# Antibody variants against a stress-response A/B barrel domain-containing protein

The binder covers a patch of this stress-response A/B barrel domain-containing protein where helices lie beside β-strands. The patch mixes small nonpolar side chains, accessible backbone and charges of both signs.

Target sequence: MAPIERITLFKIPNEADRDRVLEQYKVLAKTAIKDGKPYILAAAVGASIPDPRNQGYNLSVKTTFASMDDMKFYDSECEAHKALKACAGPVKEDVLTTYFENIL

The binder is an antibody Fv, made of the variable domains of a heavy chain (HC) and a light chain (LC).

Starting design: VH: QVQLVQSGAEVKKPGASVKVSCKASGYTFTYFDIHWVRQAPGQGLEWMGYINPYRGSTKYNEKFKGKATMTSDTSASTAYMELSSLRSDDTAVYYCARVSDIFTRAFKYWGQGTTVTVSS VL: DIVMTQSPSTLSASVGDRVTITCKASQSVYAYLAWYQQKPGKAPKLLISDAITLQSGVPSRFSGSGSGTEFTLTISSLQPDDFATYFCQQSNNYPYTFGQGTKLEIK

Modelled complex:
Amino acid sequence: MAPIERITLFKIPNEADRDRVLEQYKVLAKTAIKDGKPYILAAAVGASIPDPRNQGYNLSVKTTFASMDDMKFYDSECEAHKALKACAGPVKEDVLTTYFENIL
Amino acid sequence: QVQLVQSGAEVKKPGASVKVSCKASGYTFTYFDIHWVRQAPGQGLEWMGYINPYRGSTKYNEKFKGKATMTSDTSASTAYMELSSLRSDDTAVYYCARVSDIFTRAFKYWGQGTTVTVSS
Amino acid sequence: DIVMTQSPSTLSASVGDRVTITCKASQSVYAYLAWYQQKPGKAPKLLISDAITLQSGVPSRFSGSGSGTEFTLTISSLQPDDFATYFCQQSNNYPYTFGQGTKLEIK
């Protein structure tokens, strides 16, 4: 089965708060585990490069999982992700999440 | 357990105001927006808006701008909604609500509702 | 504002029946659609989020389907406890809007 690619976009009006969320993603990338092992195959995270097409979404995240089961674990069980949610929840205005299998 | 507990029923005359409270427990209050939803007697549900307790920012359904004012007190883990210049058609049950997770938009947790009756 | 139209407005059915409730959106809401059950004098109870996701503690006889503009709530074998009013809600755009409700009456 193909890996699951996940894109998450945040709208965080205060840029200092956005930068704190970016720092928390660095912690997540180093600490996310499932059954004692790293399970996120790849991650890319950054402040969105300014463009009117961003529509105010100023933090971009791409994560790669081996399976839907691993992504479901990320959504509800992963302690590193719970810590990220605690950081982002208060400061975000909106979040968009989409996931897919790469067809290429 | 996440709980939202609202203030008791209110009976008001036209032209008065009322402030409904929604006390949150079982989670960190600043982590989630508090939404407000009204239900007029025998009718459906209307989303009124939300407050973000961390930023203090609000978003209102245009229908309720000027009628409703949403505030919060983080030290008391309580959100408030004040309705001004009450009219008989403001008679409704008013609910506070919260999503289950920051990535979802559906309301998992609801207050028990506060009945506001405006009688002329 | 996105208008959510439910059908039917009232539904009468017997215990054991399969029932469906339809919700139509005036424009695409993608999968940003929730279903609620409400009993008299009580707050709404979330049954389904994101069009298809069954909430924990909700019986498996409830299911949701659809995307875009047409959505369906299905109860596969109606039970006496299912007598209630059901609402759909979109959360794609502000203001969030609800359907007018479907009252399910058990014969």

Binder residues carry a chain label, and residues without one belong to the target. Numbering runs sequentially along each chain and follows no antibody scheme. All structures and binding outcomes described here are computed predictions, and none has been measured. Each variant is compared with the working design, the best one up to that point.

## CDR-H3 and CDR-H2 at the strands and helix

Aspartate in place of HC Phe103 scores about level with the starting design, which remains the working design. The phenylalanine, in CDR-H3, lies against Thr8, Phe10 and Val95 on the target's strands and the helical residues His81 and Lys85. Aspartate instead forms a salt bridge with Arg6, touches Val95 and Thr97, and hydrogen-bonds to the latter, while the backbone of HC Ile102 gains a hydrogen bond to Lys92. These polar gains plausibly offset both the lost ring and the nearby negative charge of Asp75.

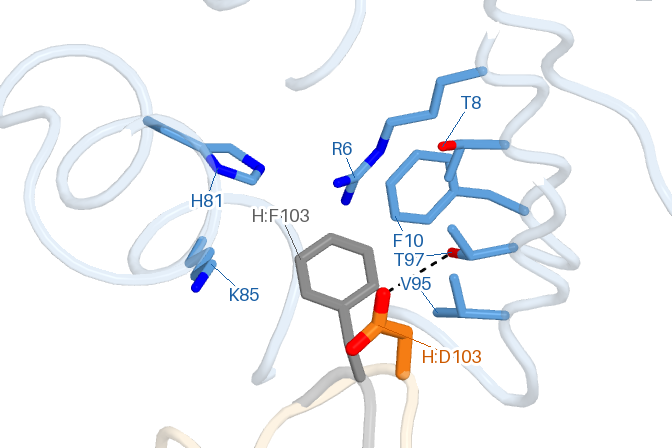
Aspartate (orange) in place of HC Phe103 (gray), with target residues in blue, including Arg6, Phe10, Val95 and Thr97. Here and below, any dashes link polar atoms that lie close in one sampled model; the text goes by what most predictions agree on, which may be fewer bonds.

Serine in place of HC Phe103 is strongly disfavored by the calculation. The variant has no reliably predicted binding arrangement, so its contacts cannot be read. Serine probably gives up the ring's packing without supplying the charge that lets aspartate pair with Arg6.

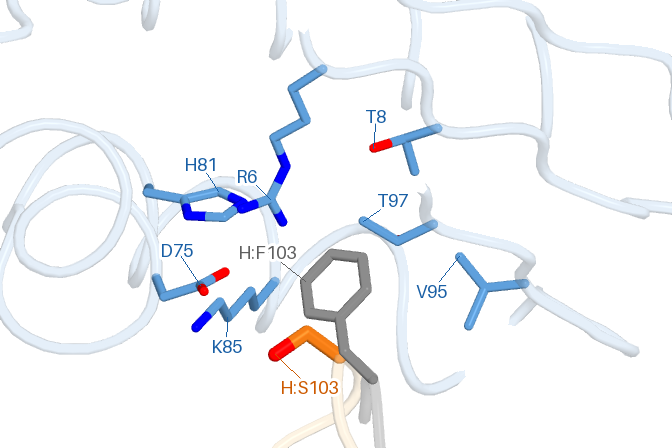
Serine in place of HC Phe103, near target residues Arg6, His81, Lys85 and Val95.

With tryptophan in place of HC Asn52, the variant scores far below the working design. This CDR-H2 asparagine hydrogen-bonds to the backbone of Pro90, and its replacement leaves the binder's placement uncertain. A bulky indole may be unable to reproduce a bond made by a compact amide.

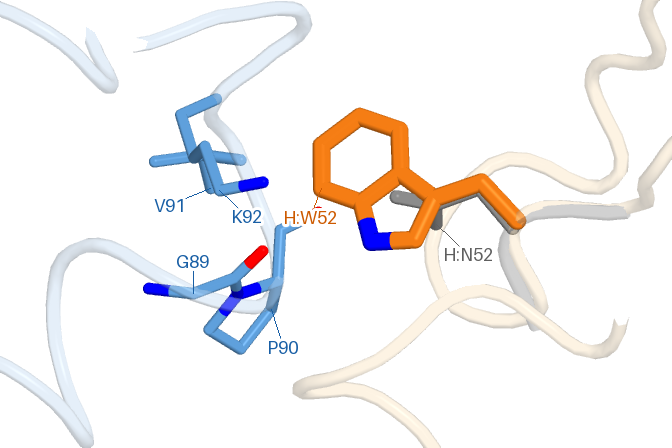
Tryptophan in place of HC Asn52, overlaid on the earlier design's pose beside target residues Gly89 to Lys92.

Tryptophan in place of HC Ile102, together with tyrosine in place of HC Phe103, is heavily disfavored. The isoleucine rests against Lys85 and Gly89, next to the phenylalanine's site, and no dependable complex emerges for the pair. Added bulk could crowd the helix, but this variant alone cannot assign the loss to either mutation.

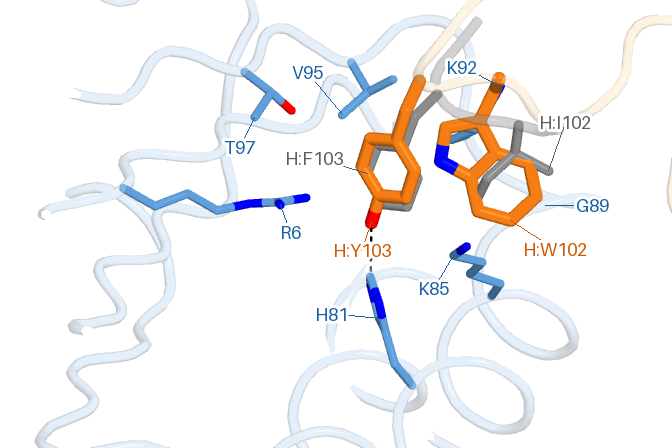
Tryptophan in place of HC Ile102 and tyrosine in place of HC Phe103, with target residues including His81, Lys85 and Gly89.

Arginine in place of HC Tyr54 scores far below the working design. The tyrosine covers Pro90 and Val91, whereas the arginine's contacts are unresolved. A flexible, charged side chain is probably a poor match for this small nonpolar surface.

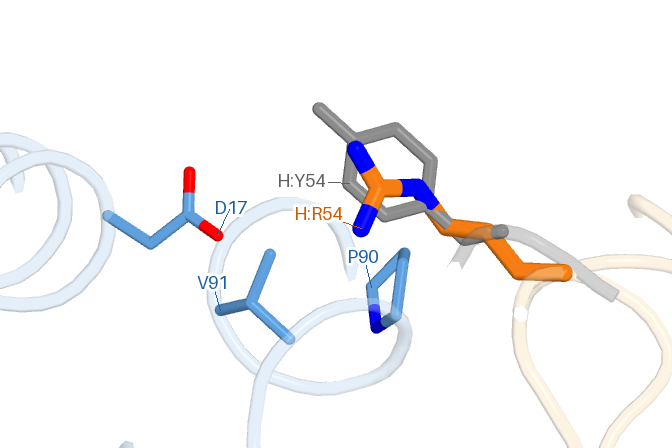
Arginine in place of HC Tyr54, with target residues Asp17, Pro90 and Val91.

Combining tyrosine in place of HC Ile102 with methionine in place of HC Phe103 is strongly disfavored by the calculation. The original pair reaches both helix and strands, but the new pair cannot be positioned with confidence. A large ring at HC 102, the missing ring at HC 103, or both could be responsible.

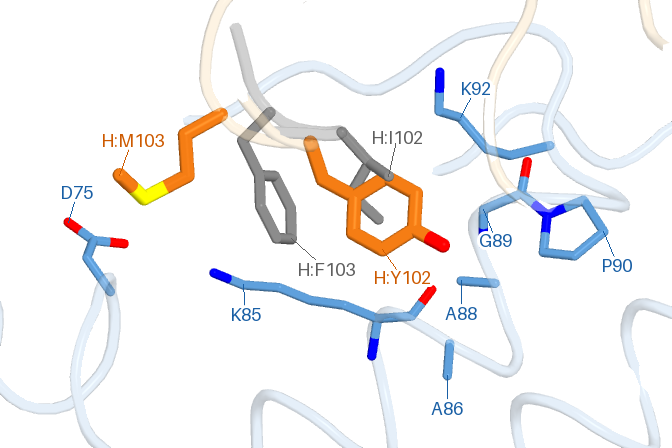
Tyrosine in place of HC Ile102 and methionine in place of HC Phe103, overlaid on the earlier design's pose near target residues Lys85, Gly89 and Lys92.

Proline in place of HC Phe103 also falls far below the working design, and its predicted structure is unreliable. Proline is unlikely to span the distance from Phe10 to His81 as the aromatic ring does, and its constrained backbone may reshape the loop.

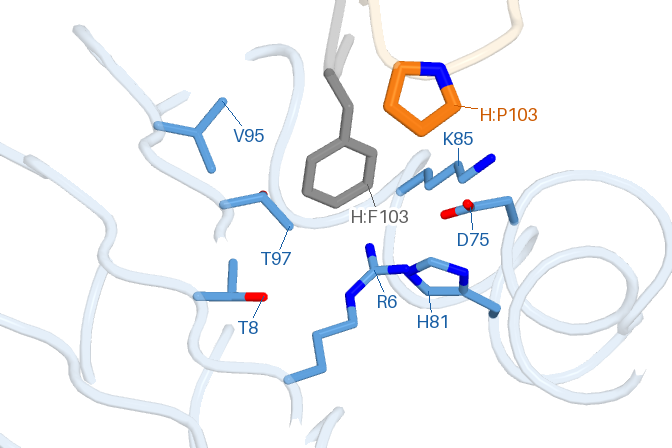
Proline in place of HC Phe103, overlaid on the earlier design's pose with target residues including Thr8, His81 and Val95.

For tryptophan in place of HC Tyr54, the calculation is sharply unfavorable. No trustworthy contacts replace those with Pro90 and Val91. Aromatic character alone therefore seems insufficient, and since arginine also fares badly, the site may depend on tyrosine's particular size and shape.

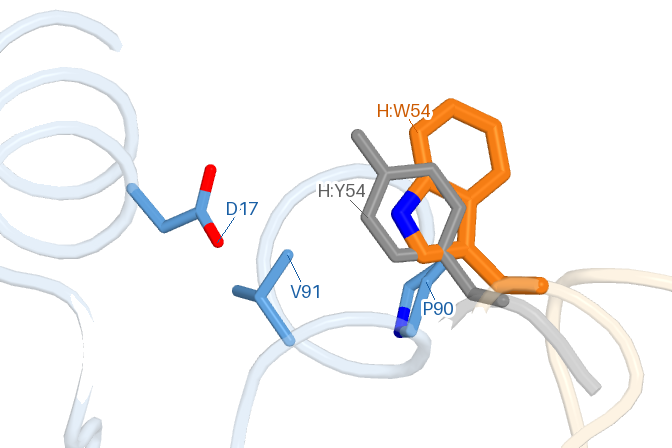
Tryptophan in place of HC Tyr54, with target residues Asp17, Pro90 and Val91.

## CDR-H1 beside Ala86

Asparagine in place of HC Tyr31 scores above the working design and is carried forward. The tyrosine touches Ala86 and Pro90, while the smaller, polar asparagine touches only Ala86. No new interaction appears, so the contacts do not explain the gain.

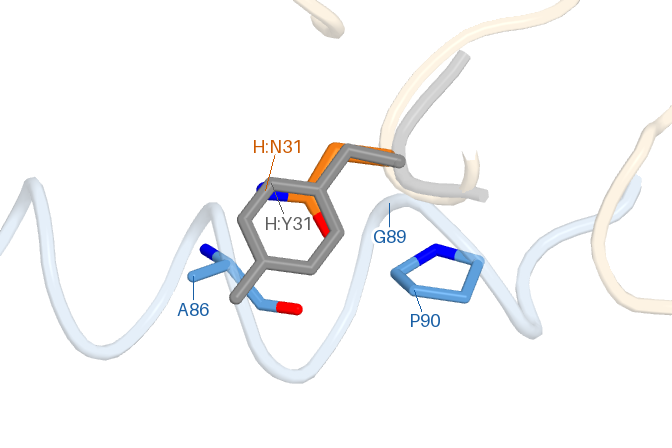
Asparagine in place of HC Tyr31, with target residues Ala86, Gly89 and Pro90.

## Polar contacts at Lys85, Pro90 and Asp94

Proline in place of HC Asp101 scores far below the updated working design. The aspartate lies against Lys85 and forms a salt bridge with it, while the proline variant has no well-defined placement. Removing the charge and restricting the CDR-H3 backbone could both contribute.

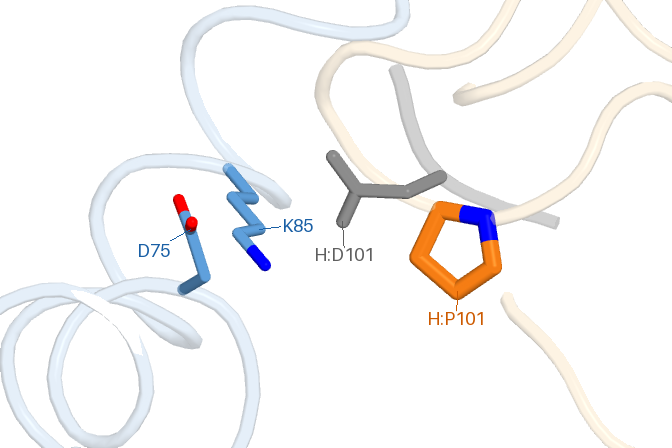
Proline in place of HC Asp101, overlaid on the earlier design's pose with target residues Asp75 and Lys85.

Histidine in place of HC Asn52 is strongly disfavored, and the resulting complex is too uncertain to interpret. Histidine, like tryptophan, can donate a hydrogen bond. That both fare poorly suggests that the bond to the Pro90 backbone depends on asparagine's size and geometry.

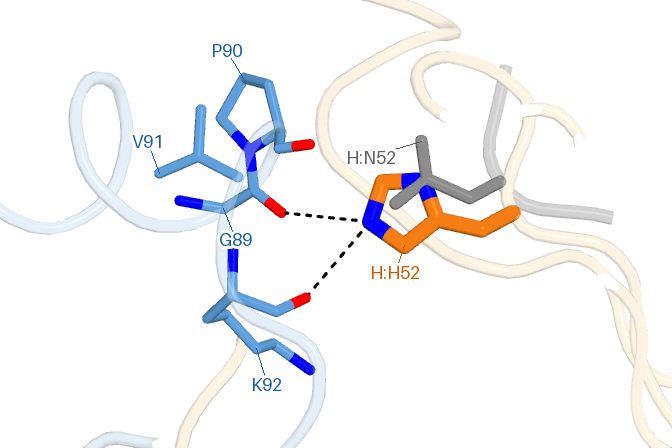
Histidine in place of HC Asn52, beside target residues Gly89 to Lys92.

With proline in place of HC Arg105, the variant drops far below the working design. Arginine pairs with Asp94 on a target strand, and no convincing arrangement is predicted after the mutation. As at HC 101, the lost salt bridge cannot be separated from proline's possible effect on loop shape.

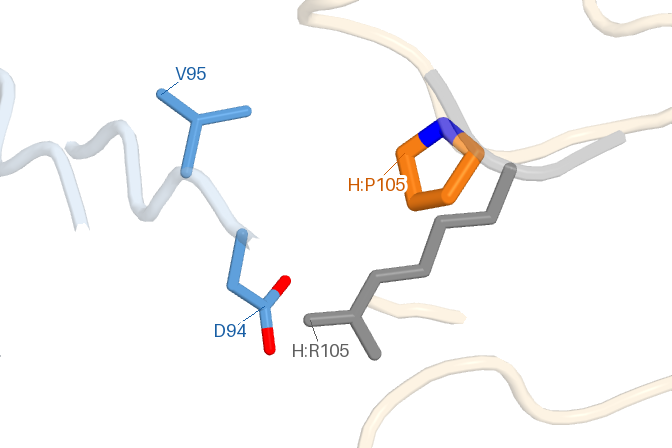
Proline in place of HC Arg105, with target residues Asp94 and Val95.

## The site between His81 and Val95

Valine in place of HC Phe103 is heavily disfavored by the calculation, leaving no reliable contacts to compare. Although nonpolar, valine is probably too short to bridge helix and strands. Like serine and proline, it also has no charge with which to compensate.

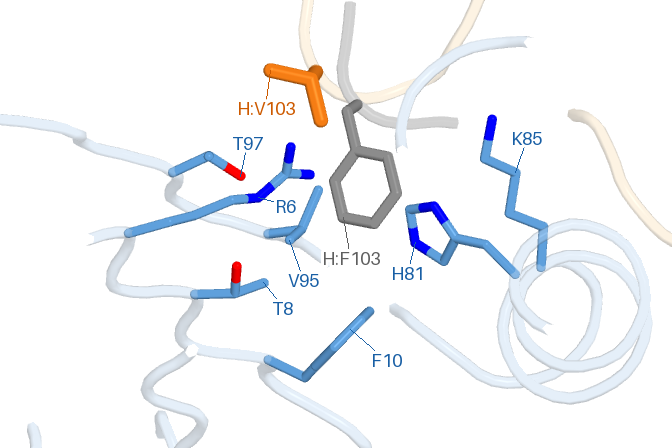
Valine in place of HC Phe103, overlaid on the earlier design's pose with target residues including Phe10, His81 and Val95.

Tyrosine in place of HC Phe103 is favored by the calculation and joins HC Asn31 in the working design. The ring keeps its contacts with His81, Lys85 and Val95, gives up Thr8 and Phe10, and adds a hydrogen bond to His81. HC Ile102 gains a backbone hydrogen bond to Lys92 and loses its contact with Gly89.

Tyrosine plausibly suits this partly polar site by combining a ring with a hydroxyl group. The result also points to HC Trp102 as the likely liability in the earlier pairing with tyrosine, although that variant lacks HC Asn31.

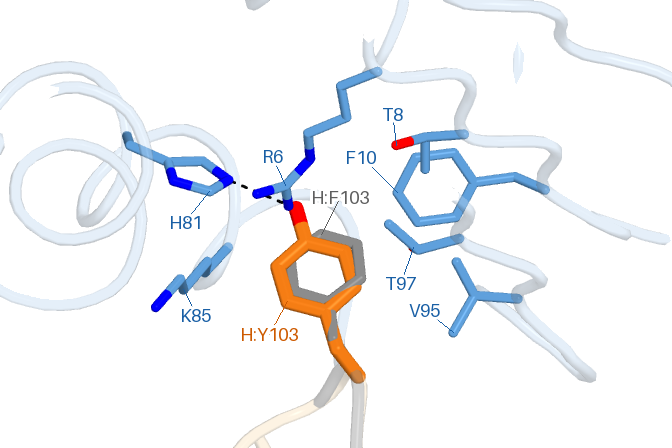
Tyrosine in place of HC Phe103, with target residues including His81, Lys85 and Val95.

## CDR-H1 and CDR-H2 outside the contact surface

Proline in place of HC Asp33, together with lysine in place of HC Ser57, scores above the working design, and both mutations are kept. Neither position makes a persistent target contact before or after. Elsewhere, HC Arg55 exchanges its hydrogen bonds to the backbone of Pro90, Val91 and Lys92 for a salt bridge with Asp17, which brings it near the like-charged Arg20. The contact between HC Asn31 and Ala86 also registers anew. The benefit may be indirect, through loop shape or overall charge, and neither mutation can be credited alone.

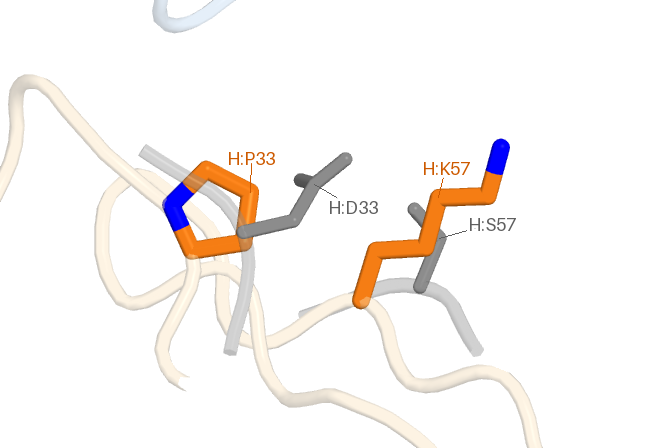
Proline in place of HC Asp33 and lysine in place of HC Ser57, with no target residue near enough to be drawn.

## The whole interface

The best design overall carries HC Asn31, HC Pro33, HC Lys57 and HC Tyr103, with the LC unchanged. It scores far above the starting design, and its interface is predicted with confidence. In this model, HC Ile102 again touches Gly89 while keeping its hydrogen bond to Lys92.

Final design: VH: QVQLVQSGAEVKKPGASVKVSCKASGYTFTNFPIHWVRQAPGQGLEWMGYINPYRGKTKYNEKFKGKATMTSDTSASTAYMELSSLRSDDTAVYYCARVSDIYTRAFKYWGQGTTVTVSS VL: DIVMTQSPSTLSASVGDRVTITCKASQSVYAYLAWYQQKPGKAPKLLISDAITLQSGVPSRFSGSGSGTEFTLTISSLQPDDFATYFCQQSNNYPYTFGQGTKLEIK

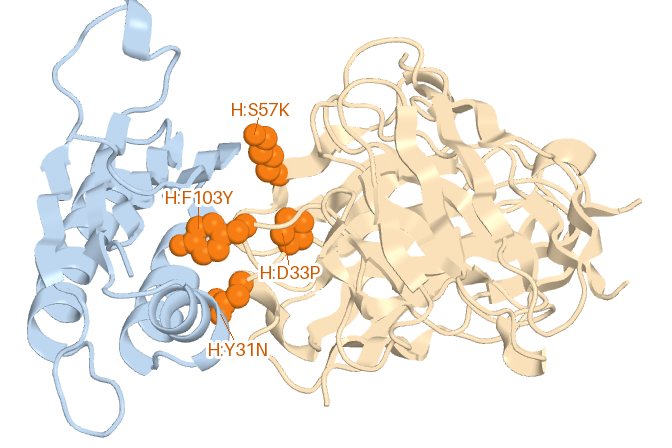
The final complex, with the target in pale blue, the binder in pale orange and side chains that differ from the start as orange spheres.

## What the target wants from a binder

The predictions favor an interface carried by CDR-H3 and CDR-H2. At HC 103 they prefer tyrosine, which lies against Lys85 and Val95 and hydrogen-bonds to His81. Phenylalanine ranks lower, and aspartate roughly matches phenylalanine through different contacts. Around this position, the favored designs keep an acid at HC 101 for Lys85, isoleucine at HC 102 against the helix, and a base at HC 105 for Asp94.

Near Pro90, the calculation prefers a compact amide at HC 52 and tyrosine at HC 54, while HC Arg55 reaches Asp17 in the best design. It also favors asparagine over tyrosine at HC 31, and HC Pro33 with HC Lys57 as a pair.

The predictions argue against small uncharged side chains at HC 103, rings at HC 52, arginine or tryptophan at HC 54, and proline in place of either salt-bridging residue of CDR-H3. Large aromatics at HC 102 are probably best avoided too, although they appear only alongside a second mutation.